# Mutating a nanobody against a clam perlucin-like protein

The target is a perlucin-like protein from the Veneridae, the venus clams, and the sequence may cover just one domain. The site consists of a helical stretch, nearby loops and a little strand. The binder is a 125-residue nanobody, numbered sequentially rather than by an antibody scheme.

Target: MMKILLILSFLLQAAGSACPGGWKQNGQSCYLFSHDKEDWPGAYTMCTVMNAHLVEIDDIDENKFLVSNAQSEIIARETFWMGLSDTMEEGVWTWMTSRQPSTQYTNWAPDQPSIVNSFNQYGRKQENCANFHGTQGFWSDALCSLPDYYICEKRAQSAPIVG

Starting nanobody: QVQLVESGGGLVQAGGSLRLACIASGRTSGVTAMAWFRQAPGKEREFVAAIRLSSGRKYYGESVKGRFTISRDNAKNTVYLQMNRLKPEDTAVYFCAAIAFRFSSRHEFPVTFFWGQGTQVTVSS

Co-folded model of the target and the binder:
């Protein structure tokens, strides 16, 4: 009886709304597709104030989920800031919340990240932030100062423990 | 570093209004947004509203959208929260925050929060 009640309570809570209104759920994560544009620092900041972070894409299934939901949200195909940057070390793309290099899964568009036309007069690459393409889920580098939509991610709320 | 002082809290009946103020002083370099958060007893701190300093763009939590308005007086380094149609569920300590962004070093996250001491808002039914 007690073990069945705990399992049922957990399943009922998991089937209920585990994400705030306006957020899309996938597994243990909630995602918000912004309807406003920010530069990358602004997007990072706004996700943080919402107790979230810019999206970190760990595998192909997560990437496909994001494509499906970006297309359902937007009539015109758009790009979205994601939590990937090489500002800490040029050429080393790092997930800025987990602090892990993006070495296990990537989905860069052909010829991305760009190395031409991104260097300033001092030989430094200026396209140090990554955006996600809502059409097919490819990634591109872009100037961190450009305004773009963005995707926030946070952990879905778990059910209370019943004693 | 930046210092924040909130004021304007108090006791109000349901359906009433309050206006909170947050005065920023000290070093504000790197501050890119100001925000209000609240924390009710036994609950985690909840986002209420934010304003981007560069654009003036405003953001609201779902529970307060349409009832609360964030605004800023640049000349006085003051951010306001106008709270209308208050409900008992709005009872909390309200905190002002300044949010600084810097492209991080290896050892720091890009965003830092600076918090005020909080002001109590109590909404009676």
């Amino acid at each position: 009886m007690m073990k069945i009640l705990l399992i049922l309570s957990f399943l009922l809570q998991a089937a209920g709304s585990a994400c705030p209104g306006g957020w899309k759920q996938n597994g243990q994560s909630c995602y918000l597709f912004s309807h406003d544009k920010e530069d990358w620092p602004g997007a990072y900041t706004m996700c943080t104030v919402m107790n979230a972070h810019l999206v970190e894409i760990d595998d192909i299934d997560e990437n496909k989920f994001l494509v499906s939901n970006a297309q359902s949200e937007i009539i015109a195909r758009e790009t979205f800031w994601m939590g990937l940057s090489d500002t800490m070390e040029e050429g080393v793309w790092t997930w800025m919340t987990s602090r892990q290099p993006s070495t296990q899964y990537t989905n860069w568009a052909p010829d991305q990240p760009s190395i031409v036309n991104s260097f300033n007069q001092y030989g430094r690459k200026q396209e140090n932030c990554a955006n996600f393409h809502g059409t097919q889920g490819f990634w591109s580098d872009a100037l961190c100062s450009l305004p773009d939509y963005y995707i926030c991610e946070k952990r879905a709320q778990s059910a209370p423990i019943v004693g | 570093q930046v210092q924040l002082v909130e004021s304007g809290g108090g006791l109000v009946q349901a359906g009433g209004s309050l206006r909170l103020a947050c005065i920023a002083s000290g070093r504000t370099s790197g501050v890119t947004a100001m925000a209000w958060f609240r924390q009710a007893p036994g609950k985690e701190r909840e986002f209420v509203a934010a304003i981007r300093l560069s654009s003036g763009r405003k953001y609201y939590g779902e529970s307060v959208k349409g009832r609360f308005t964030i605004s800023r007086d640049n000349a006085k380094n003051t951010v306001y929260l106008q709270m209308n149609r208050l409900k008992p569920e709005d009872t909390a300590v309200y905190f002002c925050a300044a949010i600084a962004f810097r492209f991080s070093s290896r050892h720091e996250f890009p965003v830092t929060f600076f918090w005020g001491q909080g002001t109590q808002v109590t909404v009676s039914s």

All structures and outcomes here come from computation, not measurement. Each variant is compared with the baseline, meaning the best design so far.

## Phenylalanine 101 to methionine

The binder's Phe101, in CDR3, rests against target Trp40, Pro41 and Tyr44. With methionine there, predicted binding is much worse. Met101 still reaches Trp40 and Pro41 but loses Tyr44, suggesting that a flexible chain cannot replace the flat ring.

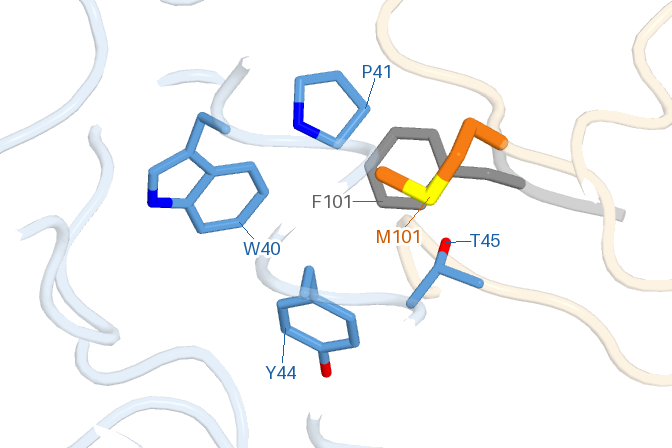
Phenylalanine 101 to methionine near Trp40, Pro41 and Tyr44, with the old side chain gray, the new one orange and target residues blue. Only one of the repeated predictions is pictured each time, with dashes for its possible hydrogen bonds; only those that persist from model to model count as bonds in the text.

## Phenylalanine 101 to isoleucine, valine 111 to glutamine

Phe101 and its CDR3 partner Val111 share target Tyr44, and Val111 also meets Thr48. Mutated at both, the binder is expected to bind far less strongly. No reliable docked structure emerges, so the contacts cannot tell us why.

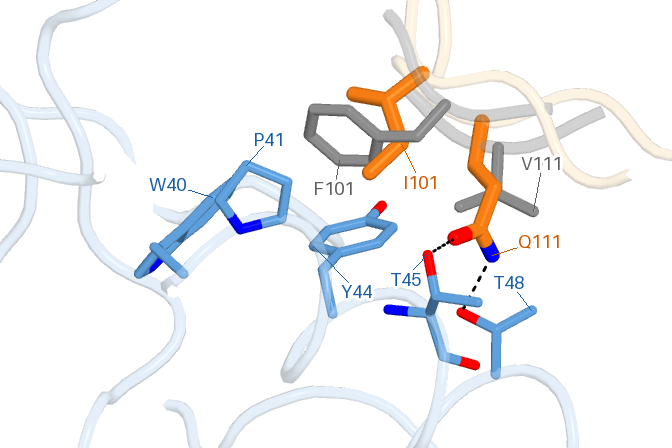
Phenylalanine 101 to isoleucine and valine 111 to glutamine, with target Trp40, Tyr44 and Thr48.

## Tyrosine 59 to tryptophan

Tyr59, in CDR2, hydrogen-bonds to target Asp36 and Glu38 and lies against Met46. The predicted consequence of tryptophan is a loss in binding. The larger ring reaches target Met50 and Tyr150 but makes neither hydrogen bond. Extra bulk seems a poor trade for polar contacts here.

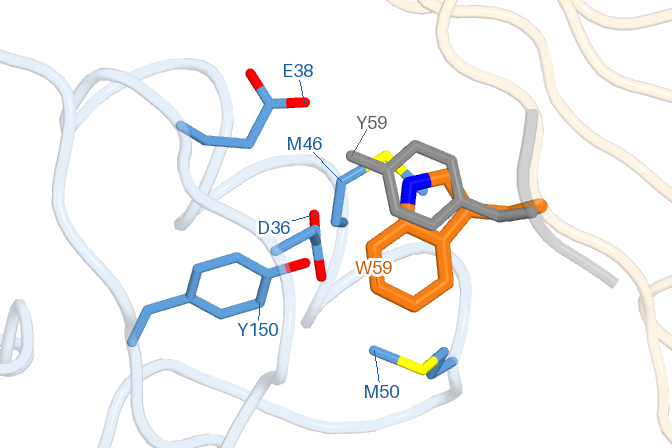
Tyrosine 59 to tryptophan, with target Asp36, Glu38 and Met46.

## Threonine 32 to aspartate, phenylalanine 103 to leucine

Thr32 in CDR1 only grazes target Thr45, while Phe103 in CDR3 nestles among Trp40, Pro41, Thr87 and Cys144. With both mutations, computed affinity slips. Asp32 hydrogen-bonds to Thr45, but Leu103 retains only Thr87. Lost packing may outweigh the new bond, though the mutations are not separated.

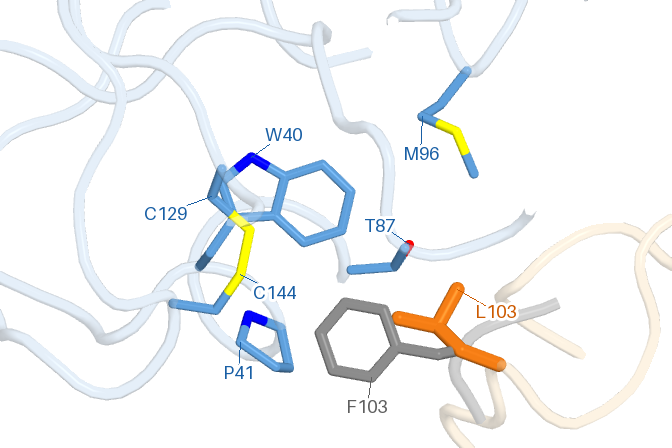
Phenylalanine 103 to leucine, with target Trp40, Pro41, Thr87 and Cys144.

## Alanine 50 to proline, phenylalanine 101 to leucine

Ala50 in CDR2 brushes target Met46, and Phe101 covers Trp40, Pro41 and Tyr44. Under this pair, modelled binding is far worse. Pro50 meets Met46 and Val49, but Leu101 holds only Pro41, and the binder's Tyr59 loses its bond to Glu38. Either the missing ring or proline's backbone constraint could be responsible.

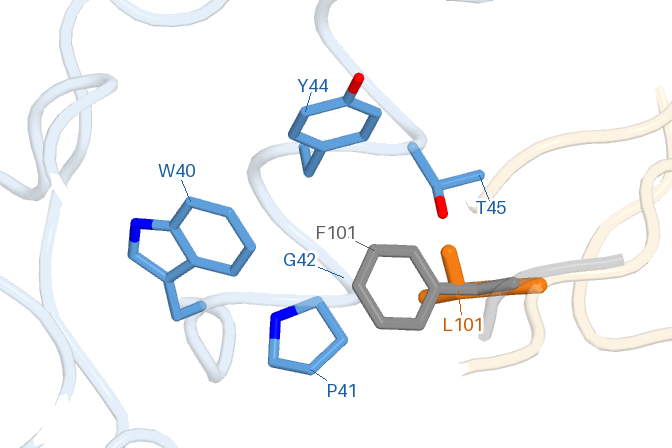
Phenylalanine 101 to leucine, with target Trp40, Pro41 and Tyr44.

## Phenylalanine 103 to arginine

Phe103 occupies the largely nonpolar patch around target Trp40 and Cys144. Given arginine instead, the binder is predicted to bind much less strongly. Arg103 finds no lasting partner, probably because a charged chain suits this patch poorly. A new salt bridge from the binder's Arg57 to Glu38 does not compensate.

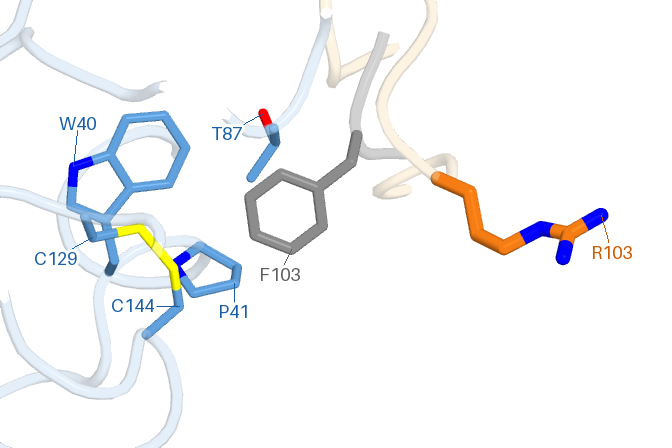
Phenylalanine 103 to arginine, with target Trp40, Pro41, Thr87 and Cys144.

## Histidine 107 to tyrosine

His107 in CDR3 just skims target Arg99. Tyrosine makes essentially no difference to predicted complex formation. Its contact is equally marginal, so this side chain probably contributes little.

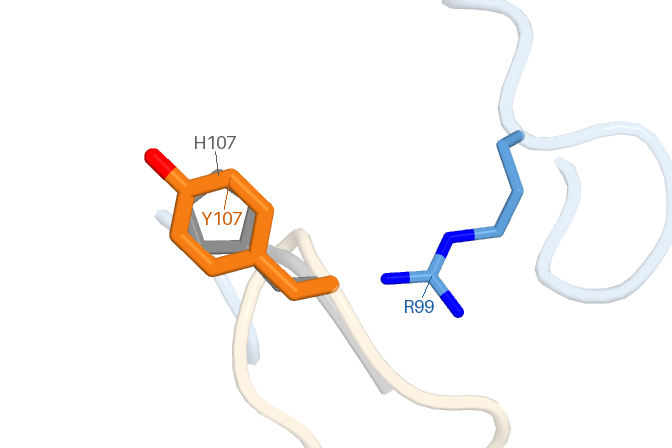
Histidine 107 to tyrosine, beside target Arg99.

## Phenylalanine 101 to tyrosine

This mutation adds a hydroxyl to the ring facing target Trp40, Pro41 and Tyr44. Computed affinity falls sharply. Tyr101 keeps those partners, but the binder's Phe103 loses Pro41 and Cys144. The hydroxyl may nudge the loop out of place, so aromaticity alone appears insufficient.

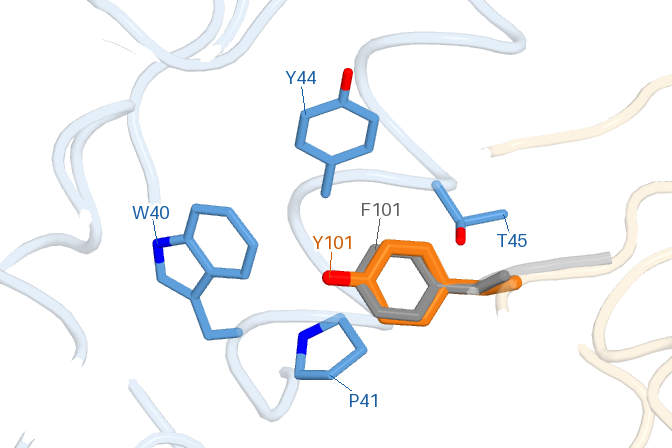
Phenylalanine 101 to tyrosine, with target Trp40, Pro41 and Tyr44.

## Phenylalanine 103 to proline, phenylalanine 109 to valine

Phe103 sits by target Trp40 and Cys144, while Phe109, also in CDR3, leans on Thr97 and Arg99. Predicted binding is much worse after these mutations. Pro103 has no consistent contact, and Val109 hardly reaches Arg99. The arginine variant makes position 103 a likely suspect, but both mutations may contribute.

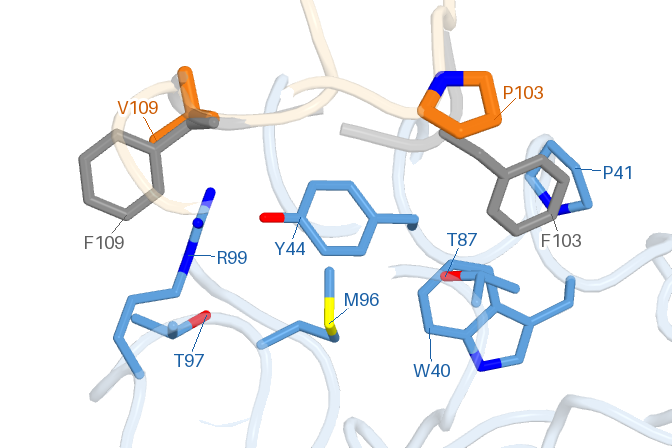
Phenylalanine 103 to proline and phenylalanine 109 to valine, with target Trp40, Pro41, Thr97 and Arg99.

## Arginine 52 to aspartate, valine 111 to alanine

Arg52 in CDR2 forms salt bridges with target Glu38 and Asp39 and touches Met46. Val111 meets Tyr44 and Thr48. This variant is expected to bind far less strongly, and its placement on the target is uncertain. Charge repulsion at 52 and lost packing at 111 are both plausible.

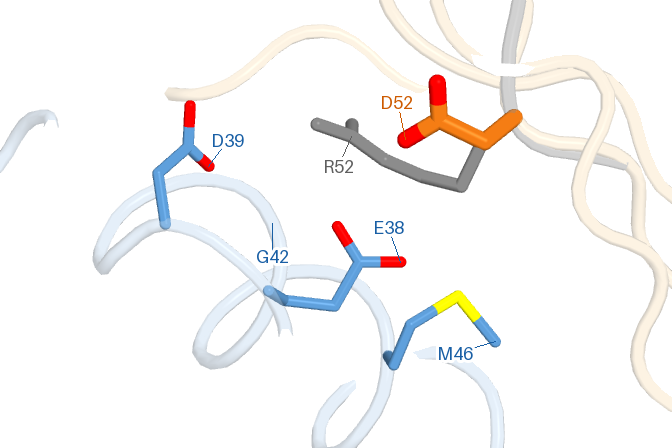
Arginine 52 to aspartate, with the variant overlaid on the earlier pose near target Glu38 and Asp39.

## Arginine 52 to asparagine

Here a neutral amide replaces the arginine that pairs with target Glu38 and Asp39. The predicted result is a gain in binding, and this becomes the baseline. Asn52 hydrogen-bonds to Glu38, as does the binder's Ser55. Binder Tyr59 trades Asp36 for Tyr150, and Thr32 bonds to target Thr45. The shorter side chain may let its neighbors settle into a network worth more than the salt bridges.

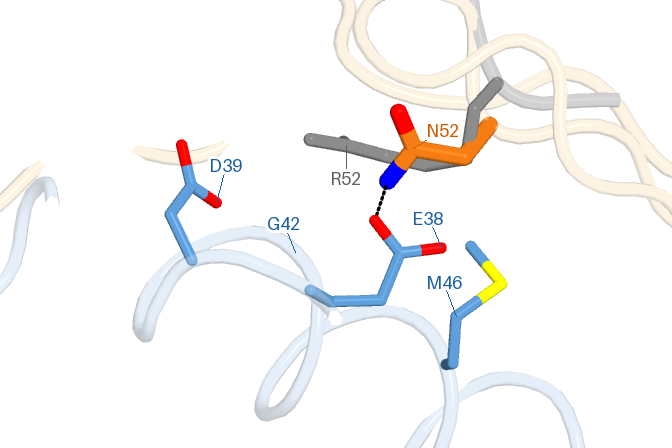
Arginine 52 to asparagine, with target Glu38, Asp39 and Met46.

## Isoleucine 99 to histidine, proline 110 to tyrosine

In CDR3, Ile99 contacts target Thr45 and Val49, and Pro110 contacts Tyr44. With both replaced, modelled affinity drops steeply. His99 adds Thr48, but Tyr110 makes no stable contact and the binder's Phe101 loses Trp40. Proline may have been shaping the loop, though histidine could also disturb it.

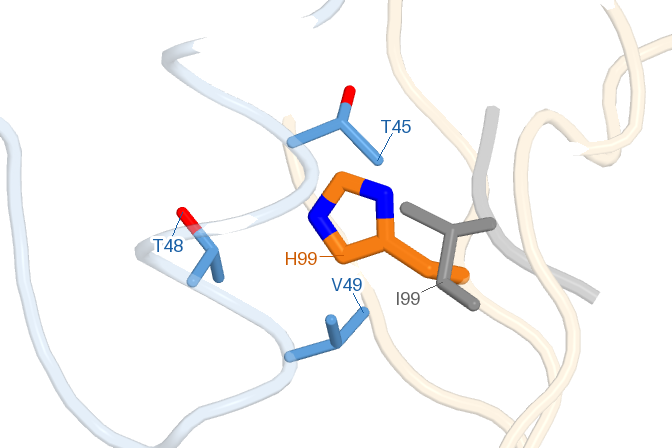
Isoleucine 99 to histidine, with target Thr45, Thr48 and Val49.

## Phenylalanine 109 to proline

Phe109 lies along the target loop bearing Thr97 and Arg99. Under proline, predicted binding is about the same, so the baseline stays. Pro109 only grazes Arg99, which suggests the ring is dispensable and points further toward position 103 in the earlier 103/109 pair.

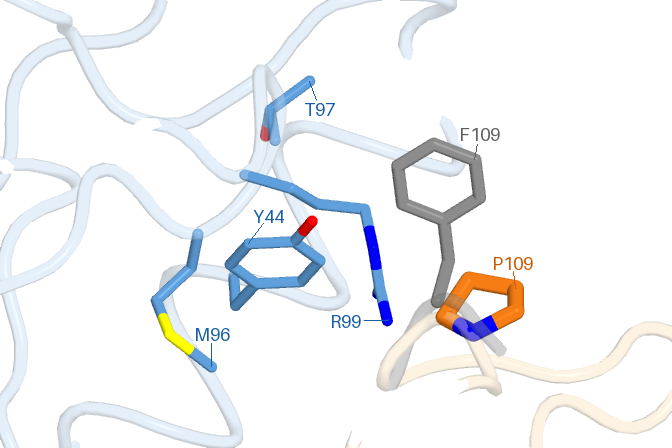
Phenylalanine 109 to proline, with target Thr97 and Arg99.

## Tyrosine 59 to asparagine, phenylalanine 113 to leucine

Tyr59 now hydrogen-bonds to target Glu38 and Tyr150, while Phe113 in CDR3 covers Thr48 and Val49. The doubly mutated binder is expected to bind less strongly. Asn59 keeps tyrosine's partners, whereas Leu113 loses its hold on the helix. That hints at position 113, although hydrogen bonds from binder Thr32 and Ser55 also disappear.

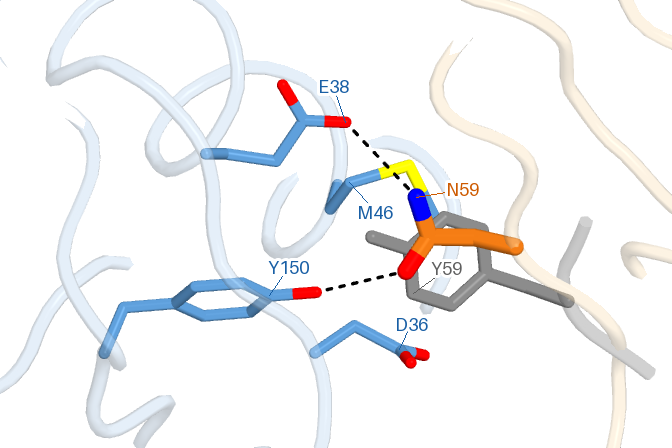
Tyrosine 59 to asparagine, with target Glu38, Met46 and Tyr150.

## Serine 54 to lysine, arginine 57 to asparagine

In CDR2, Ser54 has no regular partner, while Arg57 forms a salt bridge with target Asp36 and bonds to the Lys37 backbone. The pair brings a gain in predicted binding and is carried forward. Lys54 makes a salt bridge with Asp39. Asn57 gives up its predecessor's salt bridge, keeps the backbone bond and adds a hydrogen bond to Glu38. Either or both could explain the gain.

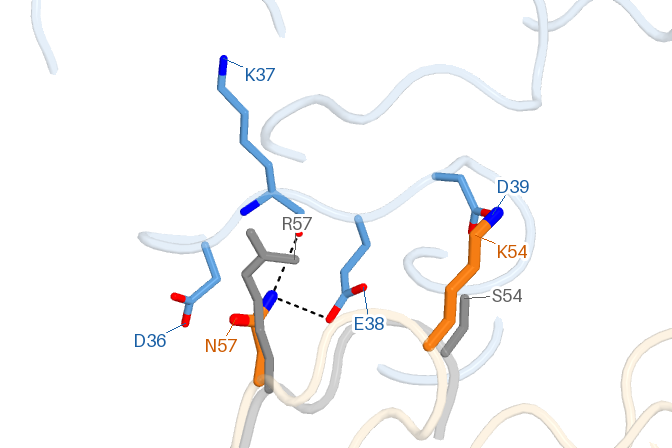
Serine 54 to lysine and arginine 57 to asparagine, with target Asp36, Lys37, Glu38 and Asp39.

## What this target wants from a binder

The best design carries arginine 52 to asparagine, serine 54 to lysine and arginine 57 to asparagine. It is predicted to bind better than the start, with a confidently modelled interface.

Final nanobody: QVQLVESGGGLVQAGGSLRLACIASGRTSGVTAMAWFRQAPGKEREFVAAINLKSGNKYYGESVKGRFTISRDNAKNTVYLQMNRLKPEDTAVYFCAAIAFRFSSRHEFPVTFFWGQGTQVTVSS

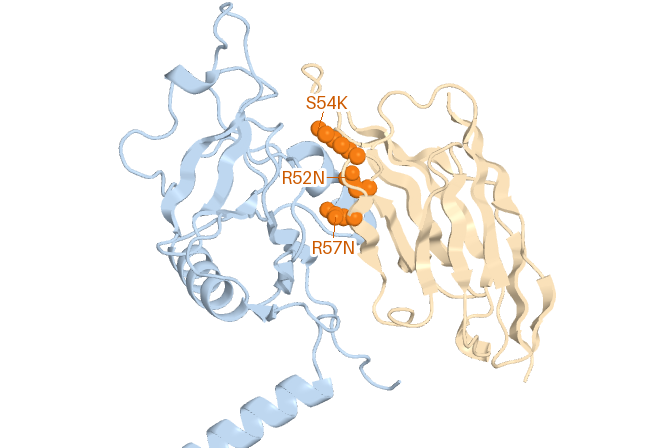
The final complex, with the target pale blue, the binder pale orange and mutated side chains as orange spheres.

The predictions favor phenylalanine at binder positions 101 and 103, against the surface around target Trp40 and Pro41. Even tyrosine fares poorly at 101. They also support keeping nonpolar Ile99, Pro110, Val111 and Phe113 along the target helix, though these are only mutated in pairs. Framework Phe37 and Phe47 meet target Val49 but are untested, while binder positions 107 and 109 look tolerant.

At the target's acidic loop, the predictions favor neutral hydrogen bonders around Glu38, namely Asn52, Ser55, Asn57 and Tyr59, with Lys54 reaching Asp39. They argue against tryptophan at 59, a positive charge at 103 and, less certainly, a negative charge at 52.